Redesigning a nanobody against a nuclear transport factor 2 family protein

The target, a nuclear transport factor 2 family protein from Pseudomonadota, had this sequence: MSSLRAFAFVALLALSSGLQPALAAQNDPKDVAAIREVVEAFRTSIIKKDKATFVTLFVSDNPAHVTWQLVDDDARVARLKTFVPEVRRVVRWPENNFLTMIDRITAVGSESIEEVFRDPVIDTDGEIASVNFNYSLLVNGKEEHWGREMWHLVRSDDGWKIISVIWSQRDPVPQ

The starting nanobody had this one: QVQLQESGGGLVQPGGSLRLSCAASGTPLTYKVMGWYRQAPGKERELVASIYPTEGTNYAESVEGRFTISRDNVKNTLYLQMNSLKPEDTAMYYCRDLTTGSWGQGTQVTVSS

The two are predicted to dock like this:
Amino acid sequence: MSSLRAFAFVALLALSSGLQPALAAQNDPKDVAAIREVVEAFRTSIIKKDKATFVTLFVSDNPAHVTWQLVDDDARVARLKTFVPEVRRVVRWPENNFLTMIDRITAVGSESIEEVFRDPVIDTDGEIASVNFNYSLLVNGKEEHWGREMWHLVRSDDGWKIISVIWSQRDPVPQ
Amino acid sequence: QVQLQESGGGLVQPGGSLRLSCAASGTPLTYKVMGWYRQAPGKERELVASIYPTEGTNYAESVEGRFTISRDNVKNTLYLQMNSLKPEDTAMYYCRDLTTGSWGQGTQVTVSS
Repeated sequence: MSSLRAFAFVALLALSSGLQPALAAQNDPKDVAAIREVVEAFRTSIIKKDKATFVTLFVSDNPAHVTWQLVDDDARVARLKTFVPEVRRVVRWPENNFLTMIDRITAVGSESIEEVFRDPVIDTDGEIASVNFNYSLLVNGKEEHWGREMWHLVRSDDGWKIISVIWSQRDPVPQ
Repeated sequence: QVQLQESGGGLVQPGGSLRLSCAASGTPLTYKVMGWYRQAPGKERELVASIYPTEGTNYAESVEGRFTISRDNVKNTLYLQMNSLKPEDTAMYYCRDLTTGSWGQGTQVTVSS
């Protein structure tokens, strides 16, 4: 009776291990490395105010083809409503897209702008991908807001391209 | 700490124009929600215009079509273009960082014949 339980336990572990090889193409190191290069180029093009490089990271230079959407958290919305009563968690402004974002950054003079990525998680089957991370936006080294950011990418004939960016925005934690 | 300094106020005849400026130092305005407020004698401060980092704008009904809020990220300066001024536009005008609540010192606008 005790030996049957031991064999069942070992058989379940072996079956679990045997079912994993079907996903071996998932997170192929070459795909992960190529996507990590897109992440790095996104990060550095903001620091360098490099519009030309930044635009190449997206599936198209037409902003209608790329999702670009923020959401403010409950606390930030409540605070902003004390000044601007009509503020919403999600607002769809046509002029809020990746092109206008990089244009605002390139227009900033000598002040530094940096997005800090914390522990990005890449998931891919070699055809599509996601990248998920906690972020902070730093302006002259000071946190402006922070949150979670999520990307979707597709592998095009010209490499991995971003098709969607969404993120949450939270006020800095008081010190 | 952000410092906000308004300028460009003055005395103007009805139907005239003024452009107010708000110079910011200590932080870029690029990621701030910014606003112009005014306070007429004996009245509370009222929001007349606001602008988001995404360039979305809102206006009080009393100034819609006459006032334009804008921002120059290179100069780190907020503007209020005021056209077709009326005596009831007479007030102290303040810029405000609506992200933090910080106020400028104010600039006087007087519309009088």

The site included the target's helical R79, F83 and R104, its loop residue W93, and strand residues I113, L137, V139 and E144. Numbering runs sequentially along each chain, without an antibody scheme. All structures were computer models, and all binding outcomes were predictions drawn from them.

We began with K32D, Y52F and T99Q. The binder's K32 had formed a salt bridge with target E144, Y52 had rested on target V87 and W93, and T99 had made a backbone hydrogen bond to target R79. Predicted affinity fell, and we kept the starting design. No reliable pose emerged, but aspartate facing E144 would plausibly turn attraction into repulsion.

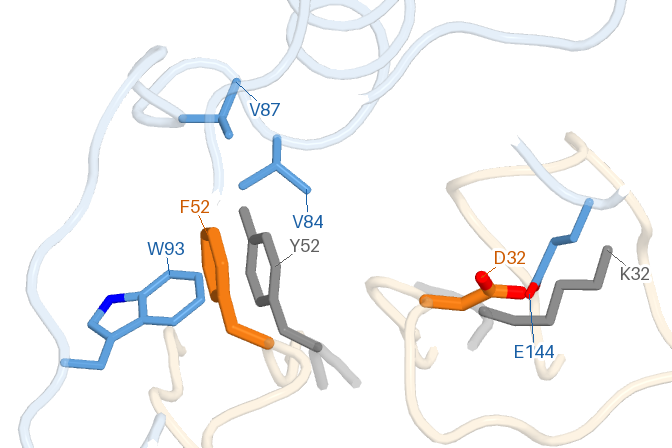
Y52F and K32D near target V87, W93 and E144, with old side chains gray, new ones orange and target residues blue. These views use one predicted model apiece and draw its polar contacts as dashes; a bond that most other predictions lack is treated as absent in the text.

Step two combined Y31F and E55G. Y31 had lain against target I113, L137, V139 and E144, while E55 had grazed target E95 and R104. Predicted affinity rose sharply, making this the running best. F31 kept those neighbors and added target I105. Shedding a hydroxyl may have suited this greasy patch, and removing an acid near E95 may also have helped.

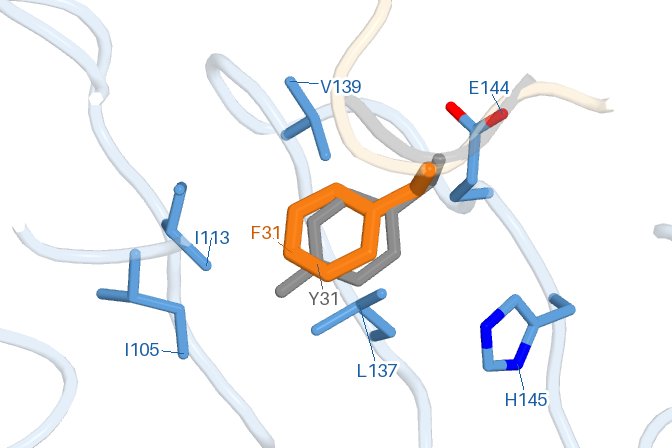
Y31F with target I105, I113, L137, V139 and E144.

Next came V33D, Y52L and P53S. On the target, V33 had touched L80, Y52 had touched V87 and W93, and the backbone of P53 had bonded to R104. The set was predicted to be beneficial and was carried forward. D33 formed salt bridges with target R76 and R79, L52 settled against target L80, V84 and W93, and S53 kept the backbone bond. Binder T30 also gained hydrogen bonds to R104. Charge pairing probably contributed, though no replacement was isolated.

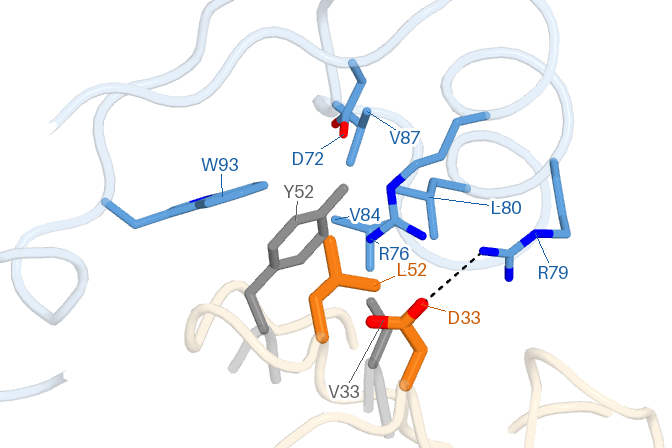
Y52L and V33D with target R76, R79, L80, V84 and W93.

In step four, D33Y replaced the partner of those arginines, and T54I changed a residue nestled against target L70, W93 and N96. Predicted affinity dropped. Y33 hydrogen-bonded to target D72 and leaned on L80, while I54 lost W93. These contacts apparently did not repay the loss of the salt bridges and of binder T30's bonds to target R104.

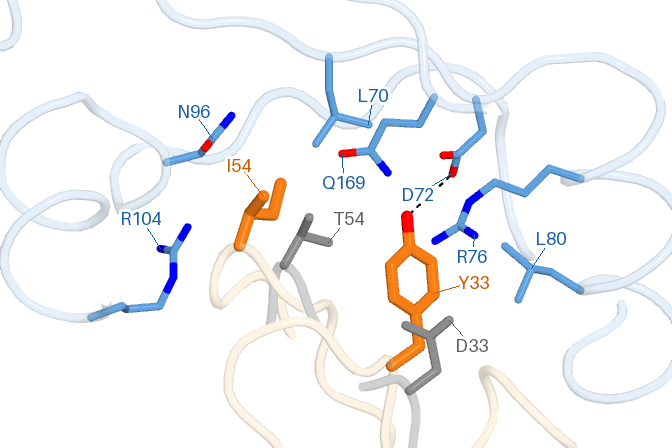
T54I and D33Y with target L70, D72, R76, L80 and N96.

We then tried K32R, G56E and T100S. K32 had paired with target E144, G56 had brushed target V84 and W93, and T100 had lacked a lasting contact. The combination was predicted to be neutral and was not kept. R32 preserved the salt bridge, suggesting that either positive side chain could serve, and E56 reached target V91 and W93 without evident gain.

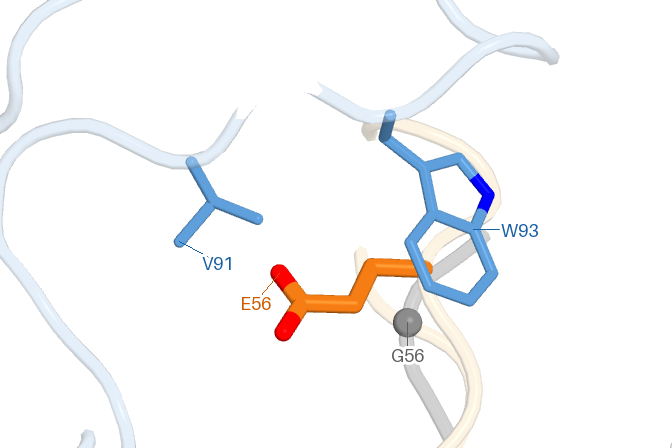
G56E beside target V91 and W93.

Step six paired L52W with T57H. The leucine had sat against target L80, V84 and W93, and the threonine had skimmed target V84 and E86. The pair was predicted to be deleterious. W52 kept the same neighbors and H57 bonded to target E95, but binder T30 lost its bonds to target R104. Extra bulk may have nudged the loops.

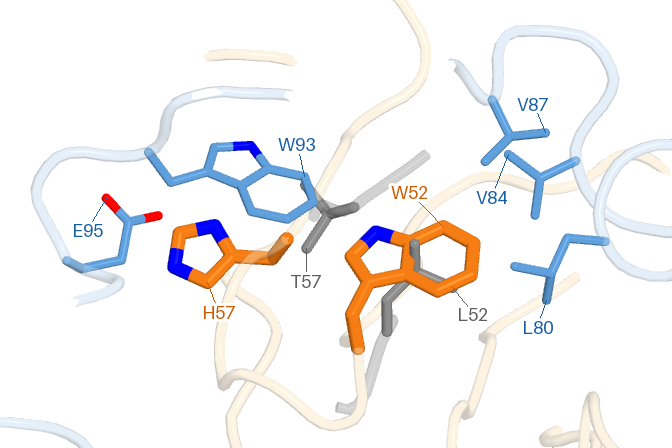
L52W and T57H with target L80, V84, W93 and E95.

F31L, G56Y and N58V followed. F31 had covered the target's patch around I113, L137 and V139, G56 had made only glancing contact, and N58 had rested on target V84 and P85. Predicted affinity fell steeply. L31 hardly reached the patch, probably because leucine could not fill the ring's space. Y56 met target V91 and W93, while V58 lost P85.

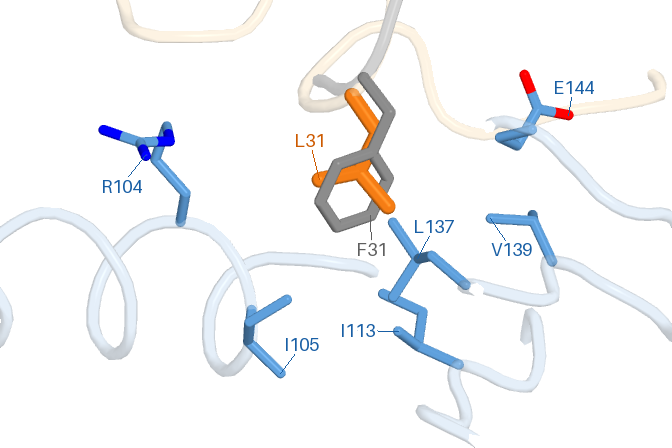
F31L with target I113, L137, V139 and E144.

Step eight made G26V, at a glycine just brushing target N140, and F31I, at the ring on that same patch. The pair was predicted to be strongly deleterious. V26 gained a backbone bond to target E111, but I31 retained only target E144. Hydrophobicity alone seemed insufficient without the ring's reach.

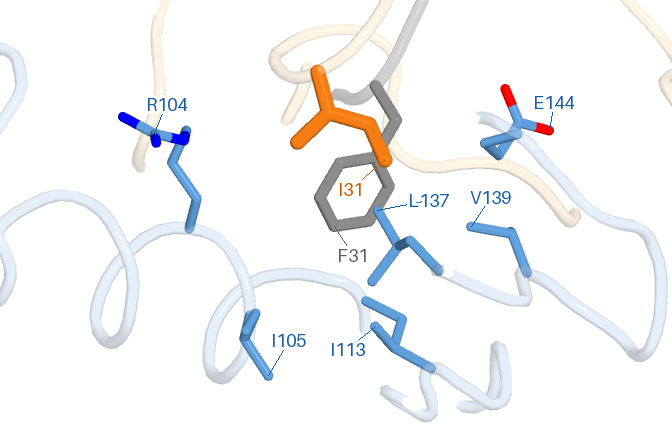
F31I with target I113, L137, V139 and E144.

Then came P28V, D33V and N58Y. On the target, P28 had touched V108, E111 and V139, D33 had paired with R76 and R79, and N58 had touched V84 and P85. Predicted affinity declined. V28 lost V108, V33 returned to target L80, and Y58 spread over target V84, E86 and W93. The missing salt bridges, and lost hydrogen bonds to target R104, were likely costs.

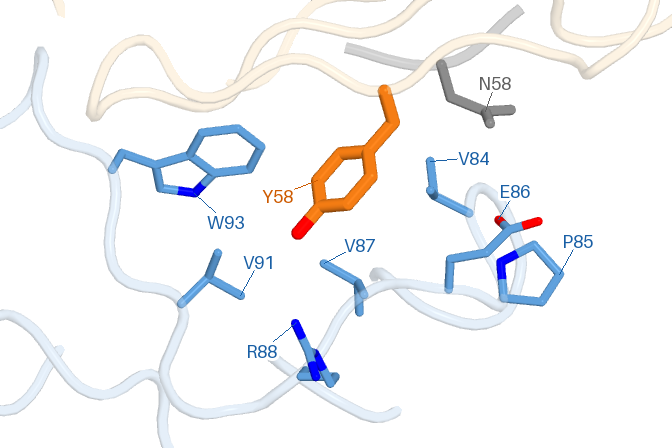
N58Y with target V84, P85, E86 and W93.

Step ten brought D33F, at the aspartate between target R76 and R79, and T99Y, at a threonine by then only grazing R79. A large fall in predicted affinity followed. With no dependable pose, there were no contacts to explain it.

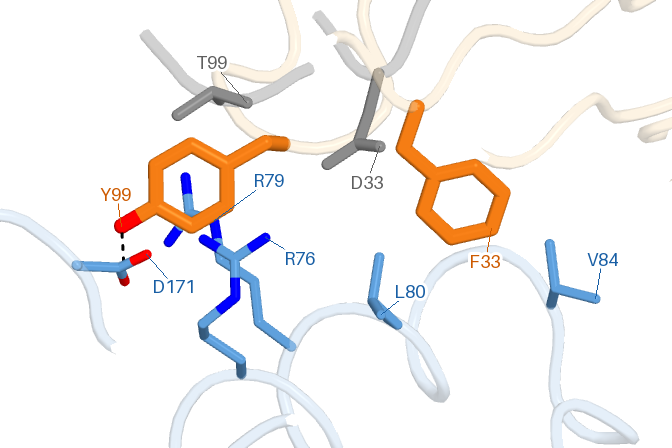
T99Y and D33F with target R76, R79 and L80.

We next applied G26K, F31P and T99G. G26 and T99 had lightly touched target N140 and R79 respectively, whereas F31 had covered the hydrophobic patch. These were predicted to be highly deleterious. The pose shifted, P31 lay against target W93 and R104, and binder L29 moved onto target I105 and I113. Losing the ring may have unseated CDR1.

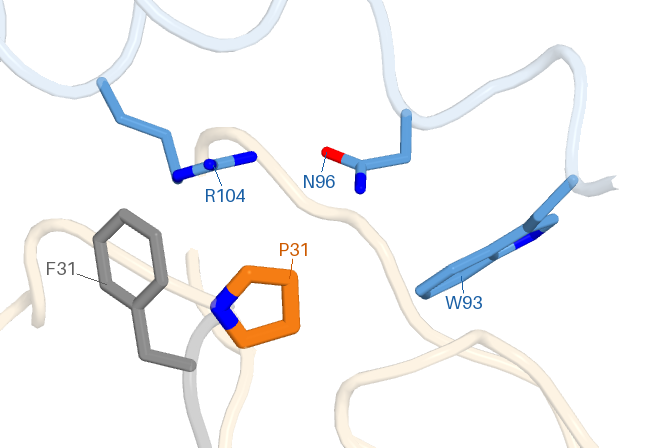
F31P near target W93, N96 and R104, with the old binder laid onto the new pose.

Step twelve introduced D33W, S50W and G56V. D33 had held its salt bridges, S50 had touched target F83 and bonded to its backbone, and G56 had skimmed target V84 and W93. Predicted affinity held about level, and the running best stayed. In a shifted pose, W33 covered target R76, R79, L80 and F83, W50 met F83 and V84, and V56 met target W93 and E95. Broad packing may have offset the lost polar contacts.

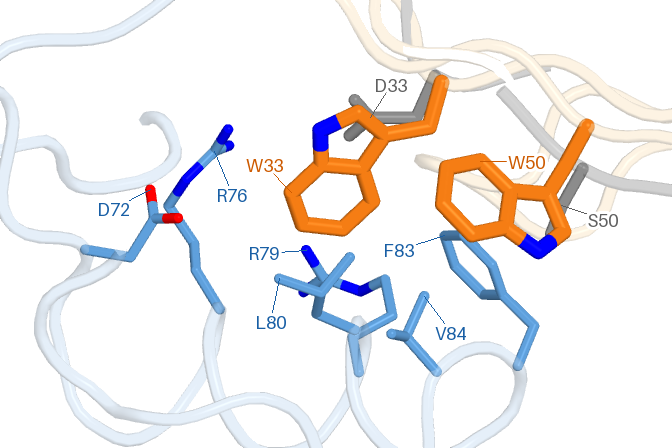
D33W and S50W with target R76, R79, L80, F83 and V84.

The next replacements were P28Q, K32Q and L98T. On the target, P28 had rested on V108, E111 and V139, K32 had paired with E144, and L98 had touched F83 and made a backbone bond to R79. Predicted affinity dropped markedly. Q28 and T98 kept those contacts, and Q28 added a bond to E111. Q32 offered E144 only a hydrogen bond, so the missing charge was a likely cause.

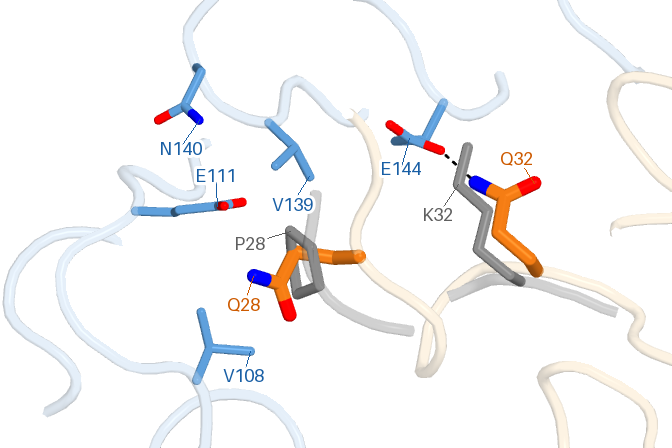
P28Q and K32Q with target V108, E111, V139 and E144.

Step fourteen joined K32I, at the partner of target E144, with T54I, at the threonine against target L70, W93 and N96. The pair was predicted to be severely deleterious, and no credible pose was found. T54I had been in a milder loss earlier, which cast suspicion on removing the lysine.

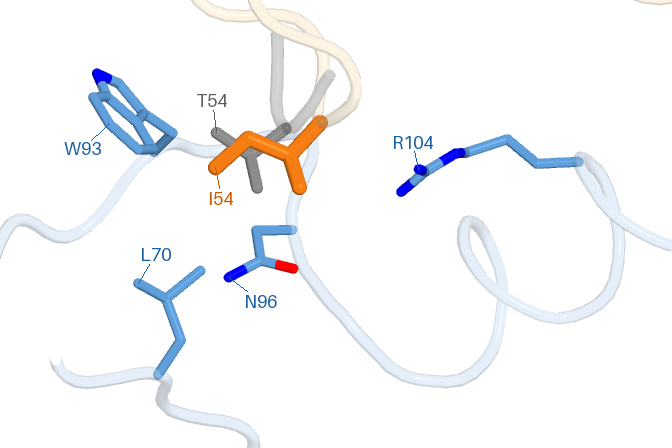
T54I near target L70, W93 and N96, with the variant laid onto the earlier design's pose.

F31Q, D33Q and L52V came next. F31 had covered the hydrophobic patch, D33 had engaged target R76 and R79, and L52 had touched target L80, V84 and W93. Predicted affinity plunged. The pose was too uncertain to interpret, though giving up a ring and a charge together plausibly removed key anchors.

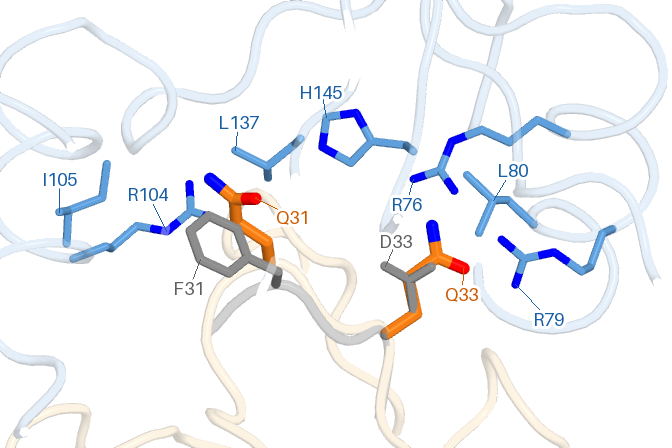
F31Q and D33Q near target R76, R79, I105 and L137, with the variant laid onto the earlier design's pose.

Step sixteen combined P28V, L29I and T57I. P28 had lain on target V108, E111 and V139, L29 had made no persistent contact, and T57 had grazed target V84 and E86. Predicted affinity rose, and this became the running best. V28 kept proline's neighbors, I29 and I57 added no contacts, and binder D33 lost its bridge to target R76. The contacts did not explain the gain.

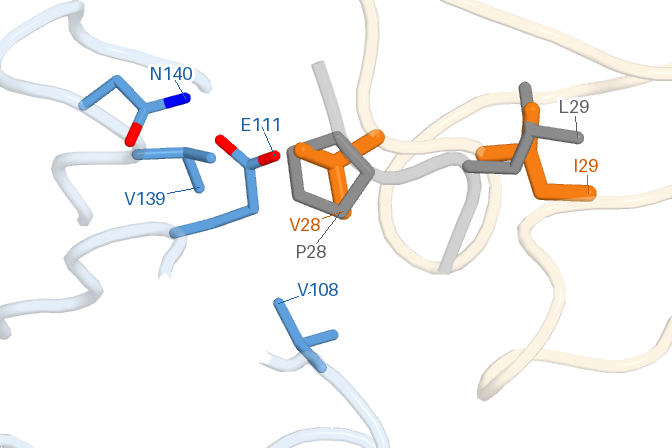
P28V and L29I with target V108, E111, V139 and N140.

We then made T30S, G56R and N58Y. T30 had bonded to target R104 through backbone and side chain, G56 now had a backbone bond to target E95, and N58 had touched target V84 and P85. The set was predicted to be deleterious. S30 kept only the backbone bond, R56 lay on target V91 and W93, and Y58 traded P85 for target E86 and V87. Binder S50 also let go of target F83, so several small losses may have added up.

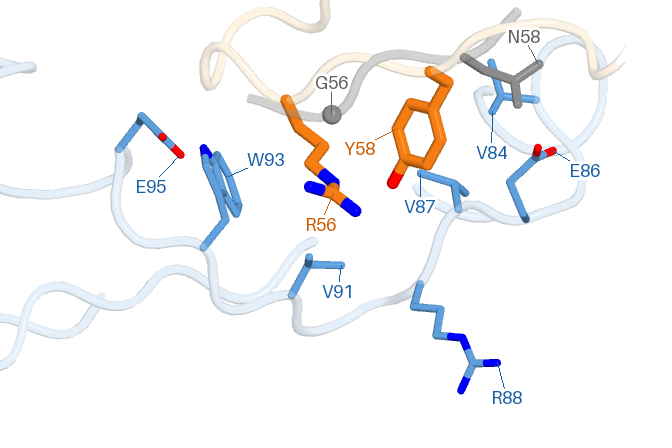
N58Y and G56R with target V84, E86, V87, V91 and W93.

The overall best came from step sixteen, with a confidently modeled interface and predicted affinity far above the start. It carried P28V, L29I, Y31F, V33D, Y52L, P53S, E55G and T57I: QVQLQESGGGLVQPGGSLRLSCAASGTVITFKDMGWYRQAPGKERELVASILSTGGINYAESVEGRFTISRDNVKNTLYLQMNSLKPEDTAMYYCRDLTTGSWGQGTQVTVSS

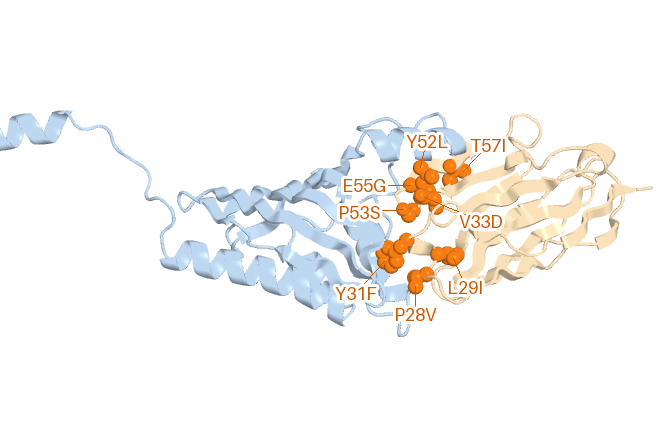
The final complex, with the target pale blue, the binder pale orange and side chains differing from the start as orange spheres.

What did this target want? Since replacements always came in groups, each preference is an inference. The predictions favored phenylalanine at binder position 31, against target I113, L137 and V139, and a positive side chain at 32, facing target E144. At 33 they favored aspartate beside target R79, although tryptophan was tolerated in a shifted pose. They also favored leucine at 52 against target L80 and V84, hydrogen bonds from binder T30 and S53 to target R104, and binder L47, S50 and L98 around target F83. The predictions argued against nonaromatic residues at 31 and neutral or acidic ones at 32, and more tentatively against isoleucine at 54 and tyrosine at 58.